The surface we are trying to cover is mostly helical, with aromatic and aliphatic side chains along its length and a loop bearing tyrosines and a tryptophan at one end. It belongs to a DUF5082 domain-containing protein from Pseudobutyrivibrio, and our sequence may be just one domain.

Here is the target: MGIGELRARIDSNNAEIEEIKKDITAMETAIKVVSRYAVEFQNQKKTAEEYDISYKDKWKEDLCVDAKDYQAKVVEGIDGAITSCGTAVSDINTCIENARKRIKELQDDNAWCEAEIKRIEEEERRAAEDRKNHPERYQCG

And here is the starting minibinder, 86 residues long: MKKKEDILIEFFEILLKARKNLFQTLKILVKVAKKAGPDNKKKIKKAAKNIASAMDDIQDLIDVFGDDDEEFEEKFEEAKKEIKKL

Predicted complex (target, then binder):
């Protein structure tokens, strides 16, 4: 692999790293917003739970449901929302962790490319010195 | 002490706020998923589907009140289509 190819590989790696960093920032922002909504859902759940409803009361005649049964369904629905937010935060955190591991891999690949460029440059320097010091080796015939 | 009708109105308002917050969460997840790489996109798509399912559950409770919000339903269906495209 030549120096030009190695430099192009470094440029490609750096471009990918910058895109990944943008993705991480967006995911971190998403976690903050989703976590704030989860707190609001906890408050809404508490409000819904705190109503003292006699189970003998019928709410709205066309519902045909015990008022206490309906309260339980509202609380359960909000609990579902809380669970969904928690799952989303967990999944996004896993995505962030994977993205950071990919950045590390690209940085390590860049370090390898830089070392290889230096090795090739040293070989070219030594070959140029050999050509200067041993002109008989470069004669045809 | 609150009257029965006042408690029903408060539950309806709680459900509407929950639906709004879930929809905002859904929009954020779709936006992040569009920019994610294939493996992360799949996980964020799953999270978006779970949020949409929670929204369906909340909507079923709202529907007991007989309130139709066609504009919101169109927005929600559009968001579901975007999840499918992920």
């Amino acid at each position: 692999m030549g120096i030009g190819e190695l430099r192009a590989r470094i440029d490609s790696n750096n471009a990918e790293i910058e895109e990944i960093k943008k993705d991480i920032t967006a995911m971190e922002t998403a976690i903050k917003v989703v976590s704030r909504y989860a707190v609001e859902f906890q408050n809404q759940k508490k409000t819904a739970e705190e109503y003292d409803i006699s189970y003998k009361d019928k709410w709205k005649e066309d519902l045909c449901v015990d008022a206490k049964d309906y309260q339980a369904k509202v609380v359960e629905g909000i609990d579902g929302a809380i669970t969904s937010c928690g799952t989303a935060v967990s999944d996004i955190n896993t995505c962030i962790e994977n993205a950071r591991k990919r950045i590390k891999e690209l940085q390590d690949d860049n370090a390898w490319c830089e070392a290889e460029i230096k090795r090739i440059e040293e070989e070219e320097r030594r070959a140029a010195e050999d050509r200067k010091n041993h002109p008989e080796r470069y004669q045809c015939g | 002490m609150k009257k029965k009708e006042d408690i029903l109105i408060e539950f309806f308002e709680i459900l509407l706020k929950a639906r709004k917050n879930l929809f905002q969460t859904l929009k954020i997840l779709v936006k992040v998923a569009k920019k994610a790489g294939p493996d992360n996109k799949k996980k964020i798509k799953k999270a978006a589907k779970n949020i949409a399912s929670a929204m369906d559950d909340i909507q079923d409770l709202i529907d007991v009140f007989g309130d139709d919000d066609e504009e919101f339903e169109e927005k929600f269906e559009e968001a579901k289509k975007e999840i499918k495209k992920l």

All the structures and binding effects you will meet are computed, and none is measured. The binder lays its first two helices along the target. Every mutation is in the binder, and each mutant is compared with the working design, the best so far.

## L29P

We begin with L29P, a much poorer predicted binder. L29, in the first helix, rests against the target's I92, but the mutant cannot be placed with confidence. Proline lacks the backbone NH that a helix needs, so it probably distorts the helix as well as shortening the contact.

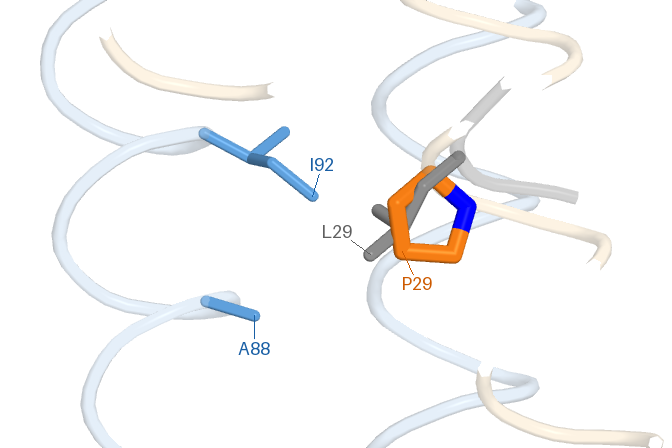
L29P beside target A88 and I92, with the old side chain in gray, the new one in orange and target residues in blue. In every panel, a dashed line is a polar contact in that particular model; a bond that most other predictions lack is treated as absent in the text.

## F65M

With F65M, predicted affinity is lower. F65, in the second helix, lies against the target's Y70. Methionine is still hydrophobic but has no ring, and the aromatic pairing may matter, though the mutant's pose is too uncertain to say.

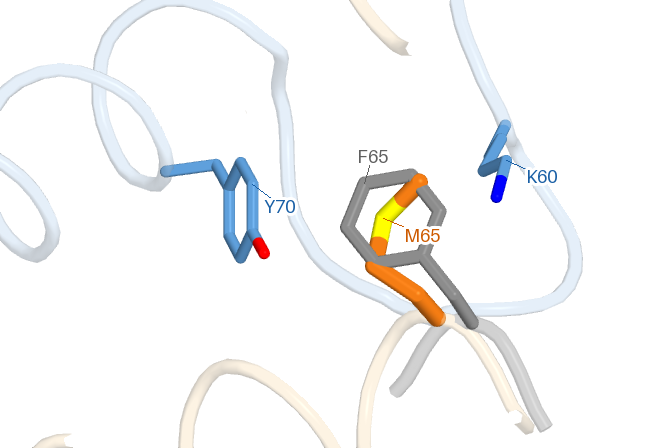
F65M with target K60 and Y70.

## V64F

Next door, V64F makes a far poorer predicted binder. V64 also touches the target's Y70. We get no reliable pose, but a phenyl ring may be too bulky for the space valine occupies.

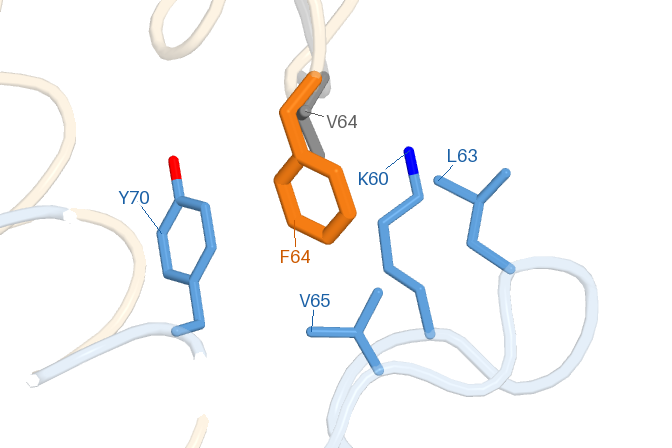
V64F among target K60, L63, V65 and Y70.

## L8Y

For L8Y, predicted affinity is much lower. L8, early in the first helix, leans on W59 in the target's loop. Tyrosine's position is unclear, and its rigid, polar-tipped ring perhaps fits the tryptophan less well than leucine does.

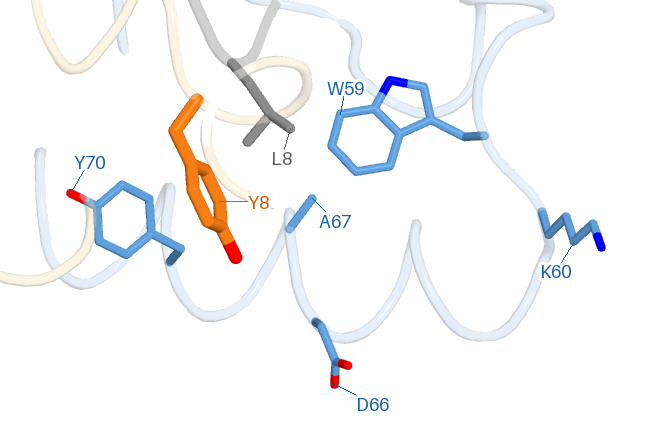
L8Y near target W59, K60, A67 and Y70.

## I28N

I28N is a much poorer predicted binder. In the first helix, I28 covers the target's A30 and V33, whose side chains offer an amide nothing to hydrogen-bond with. That mismatch may be why no convincing complex emerges.

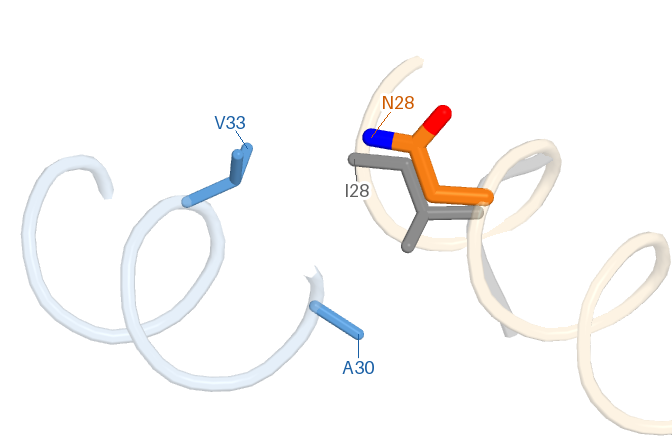
I28N laid onto the earlier pose, beside target A30 and V33.

## K2E

Reverse a charge with K2E, and predicted affinity is lower. K2, at the start of the first helix, only grazes the target's Y51, and the mutant has no dependable pose. The contacts do not explain this one.

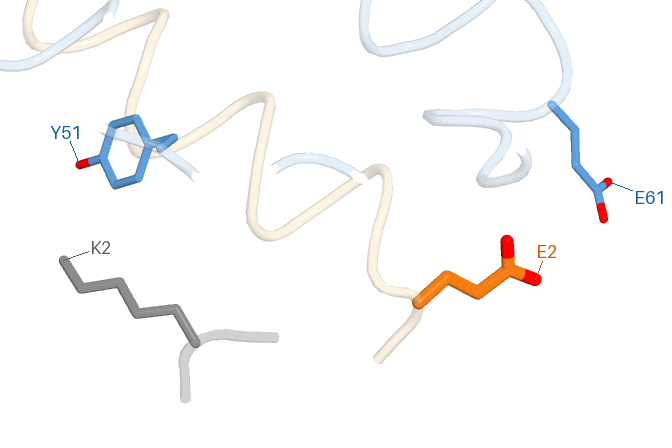
K2E laid onto the earlier pose, with target Y51 and E61.

## L29M and K35R

Together, L29M and K35R leave predicted affinity about the same. In the first helix, M29 keeps leucine's contact with the target's I92 and also reaches A88. R35 forms a salt bridge to the target's D23, which lysine only brushed. Position 29 seems to accept another helix-friendly hydrophobic residue, but the added contacts bring no net gain, so we keep neither mutation.

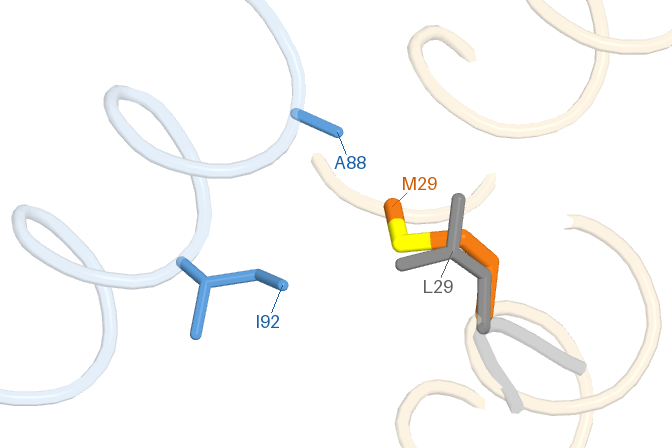
L29M against target A88 and I92.

## I28F

I28F gives a far poorer predicted binder, with no trustworthy pose. Phenylalanine, unlike asparagine, is hydrophobic, so greasiness alone appears insufficient against the target's A30 and V33. Isoleucine's size and shape probably count too.

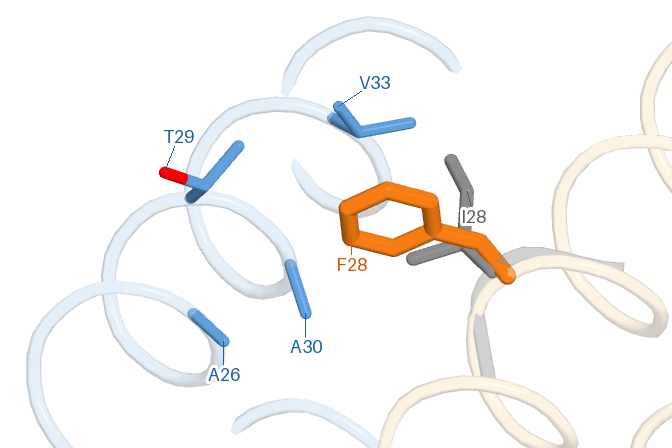
I28F with target A26, T29, A30 and V33.

## L8D and K17F

When we combine L8D and K17F, predicted affinity is much lower. Aspartate puts a charge where L8 meets the target's W59, and phenylalanine replaces a flexible lysine that lies along the target's Q44, further down the first helix. The pose is uncertain, and we cannot divide the blame.

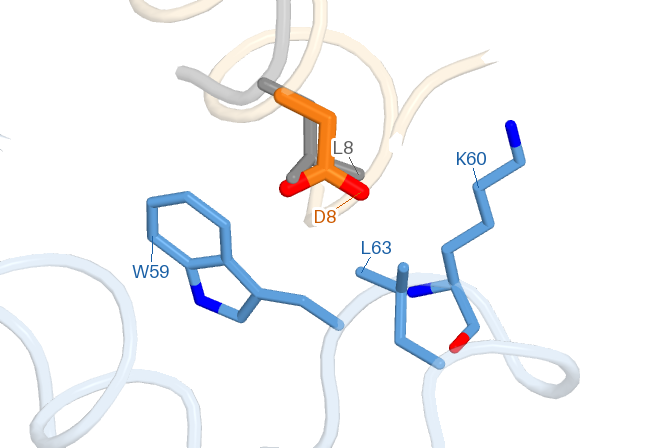
L8D laid onto the earlier pose, near target W59, K60 and L63.

## I14V

The conservative mutation I14V yields a much poorer predicted binder. From the first helix, I14 nestles among the target's Q44, T47 and A48. Being one carbon shorter, valine might leave a gap, although we have no firm pose to confirm it.

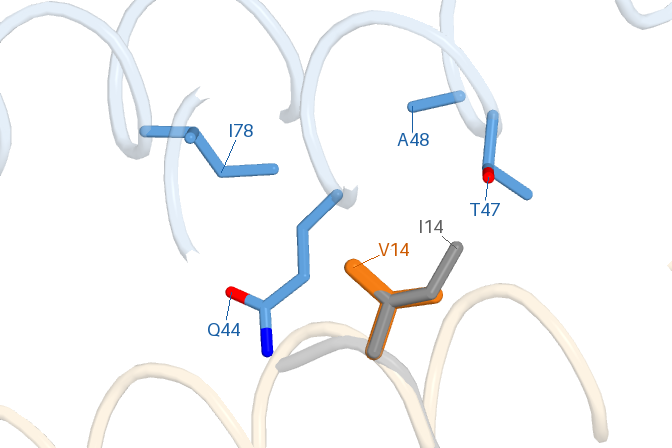
I14V laid onto the earlier pose, among target Q44, T47, A48 and I78.

## L29N and F65L

Predicted affinity is far lower with L29N and F65L. The binder gives up its hydrophobic partner for the target's I92 and its ring against Y70, and it no longer docks convincingly. Either mutation, or both, could be responsible.

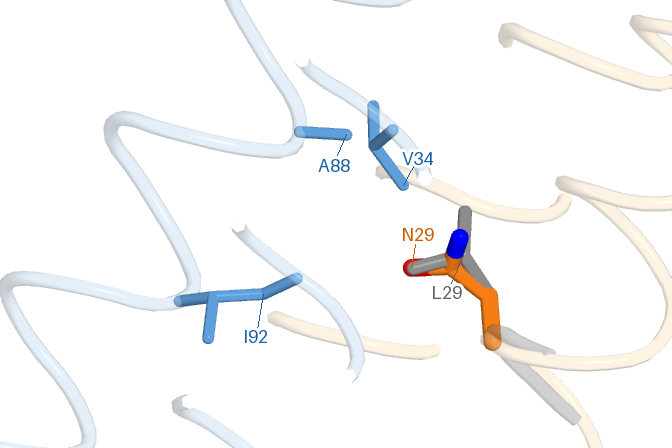
L29N laid onto the earlier pose, with target V34, A88 and I92.

## F11T

F11T is a poorer predicted binder. F11, in the first helix, fills a site formed by the target's A48, Y51, I53 and Q71. A small, polar threonine probably leaves much of it empty, but where this mutant sits remains unresolved.

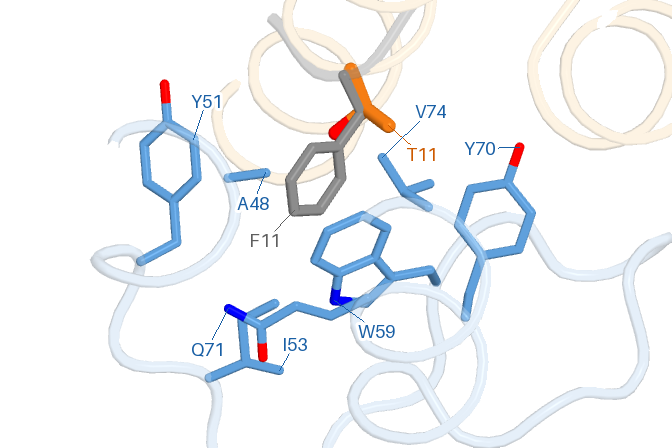
F11T amid target A48, Y51, I53, W59, Q71 and V74.

## I7E

I7E is a much better predicted binder. Near the start of the first helix, glutamate lies against the target's Y51 and W59, just as isoleucine does. Elsewhere, the binder's F11 gains the target's V74, its E10 loses a hydrogen bond to Y51, and its I14 loses side-on packing with Q44 and T47.

These shifts hardly explain so large a gain. Possibly glutamate's carbons preserve the packing while its carboxylate suits the polar groups on those aromatic rings. This mutant becomes our working design.

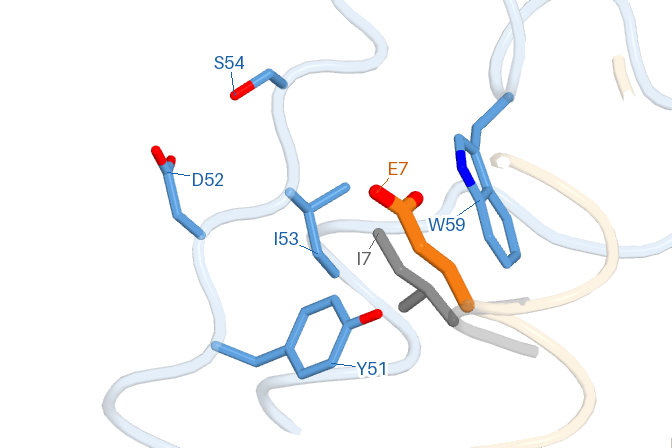
I7E beside target Y51, D52, I53, S54 and W59.

## M1W

Adding M1W to that design gives a poorer predicted binder. Neither methionine nor tryptophan makes steady contact with the target from this terminal loop position. The binder's K4 trades the target's K58 for L63, but that offers no clear explanation.

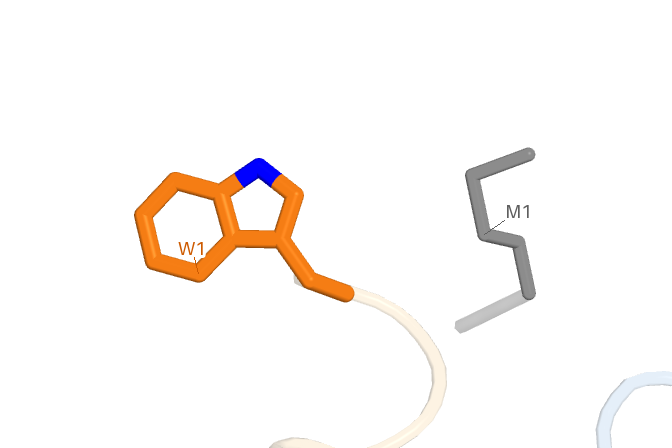
M1W with the old binder laid onto the new pose and no target residue close enough to draw.

## L22M

With L22M, predicted affinity is much lower. Midway along the first helix, L22 sits between the target's F41 and A81. The mutant's placement is doubtful, but an unbranched, flexible methionine may fill this space less snugly.

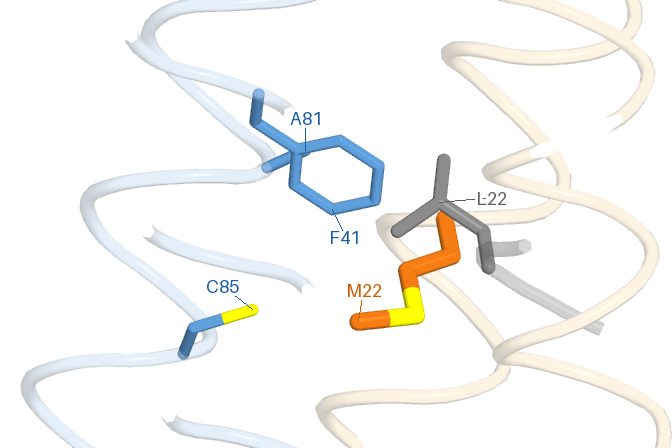
L22M with target F41, A81 and C85.

## K43I and A54S

Now take K43I and A54S, both in the second helix: predicted affinity is higher. I43 keeps lysine's contact with the target's C95 and exchanges T94 for D91. Where alanine only skims the surface, S54 hydrogen-bonds to the target's S84 and the backbone of G80. At the loop, the binder's K4 leaves the target's K58 and forms a salt bridge with D57, while the binder's E7 gains a hydrogen bond to Y55.

The added polar bonds plausibly help, but neither mutation is tested alone. Both join I7E in the working design.

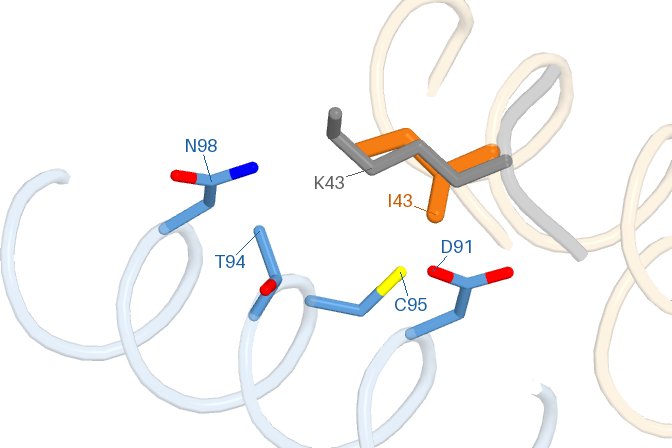
K43I beside target D91, T94, C95 and N98.

## F11L

F11L leaves predicted affinity essentially unchanged. Leucine retains the target's A48, Y51 and Q71 but loses W59 and V74. Neighbors adjust: the binder's L8 reaches the target's A67, and the binder's E7 loses its bond to Y55. Recalling threonine, on an earlier background, we can infer that hydrophobic bulk matters here more than a ring. We keep F11.

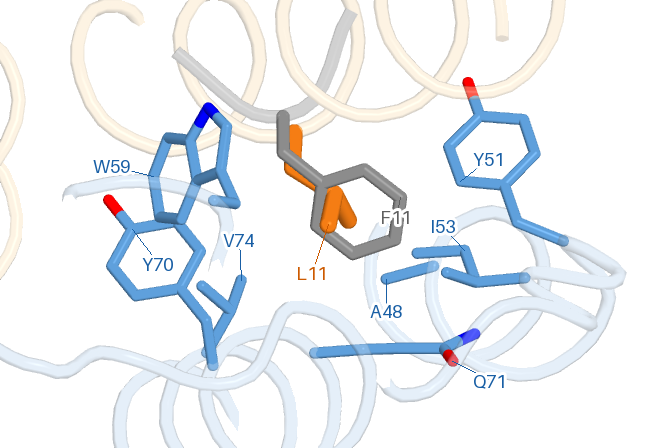
F11L amid target A48, Y51, I53, W59, Q71 and V74.

## What this target wants

The best design overall carries I7E, K43I and A54S. It is a far better predicted binder than the start, with a confidently modelled interface.

Its sequence is: MKKKEDELIEFFEILLKARKNLFQTLKILVKVAKKAGPDNKKIIKKAAKNIASSMDDIQDLIDVFGDDDEEFEEKFEEAKKEIKKL

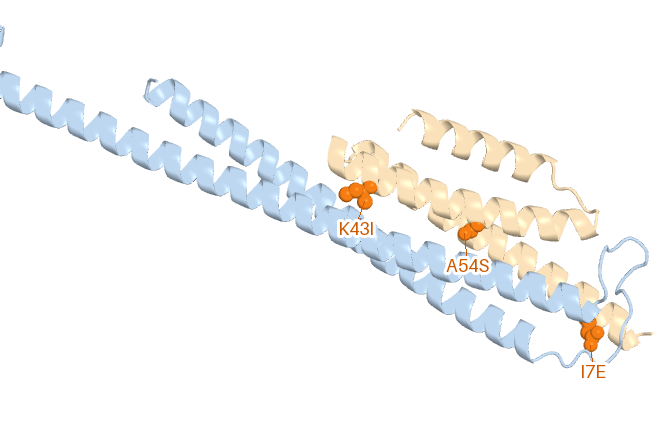
The whole final complex, with the target in pale blue, the binder in pale orange and the side chains changed from the start as orange spheres.

The predictions favor closely fitted hydrophobic side chains along the binder's first helix: L8 against the target's W59, I14 against A48, L22 between F41 and A81, and I28 over A30 and V33. They accept phenylalanine or leucine at binder position 11, and leucine or, alongside K35R, methionine at 29. On the second helix, they favor a compact V64 and an aromatic F65 against the target's Y70.

They also favor selected polar groups. The clearest is the binder's E7, which in the final model hydrogen-bonds to the target's Y55 and W59. The binder's S54, bonded to the target's G80 and S84, is supported only together with I43 against C95.

As for what to avoid, the predictions disfavor proline at binder position 29, small polar residues at 11 or 28, and aromatic rings at 8, 28 or 64. Even mild swaps at 14 and 22 carry large predicted costs, so those side chains are best left as they are.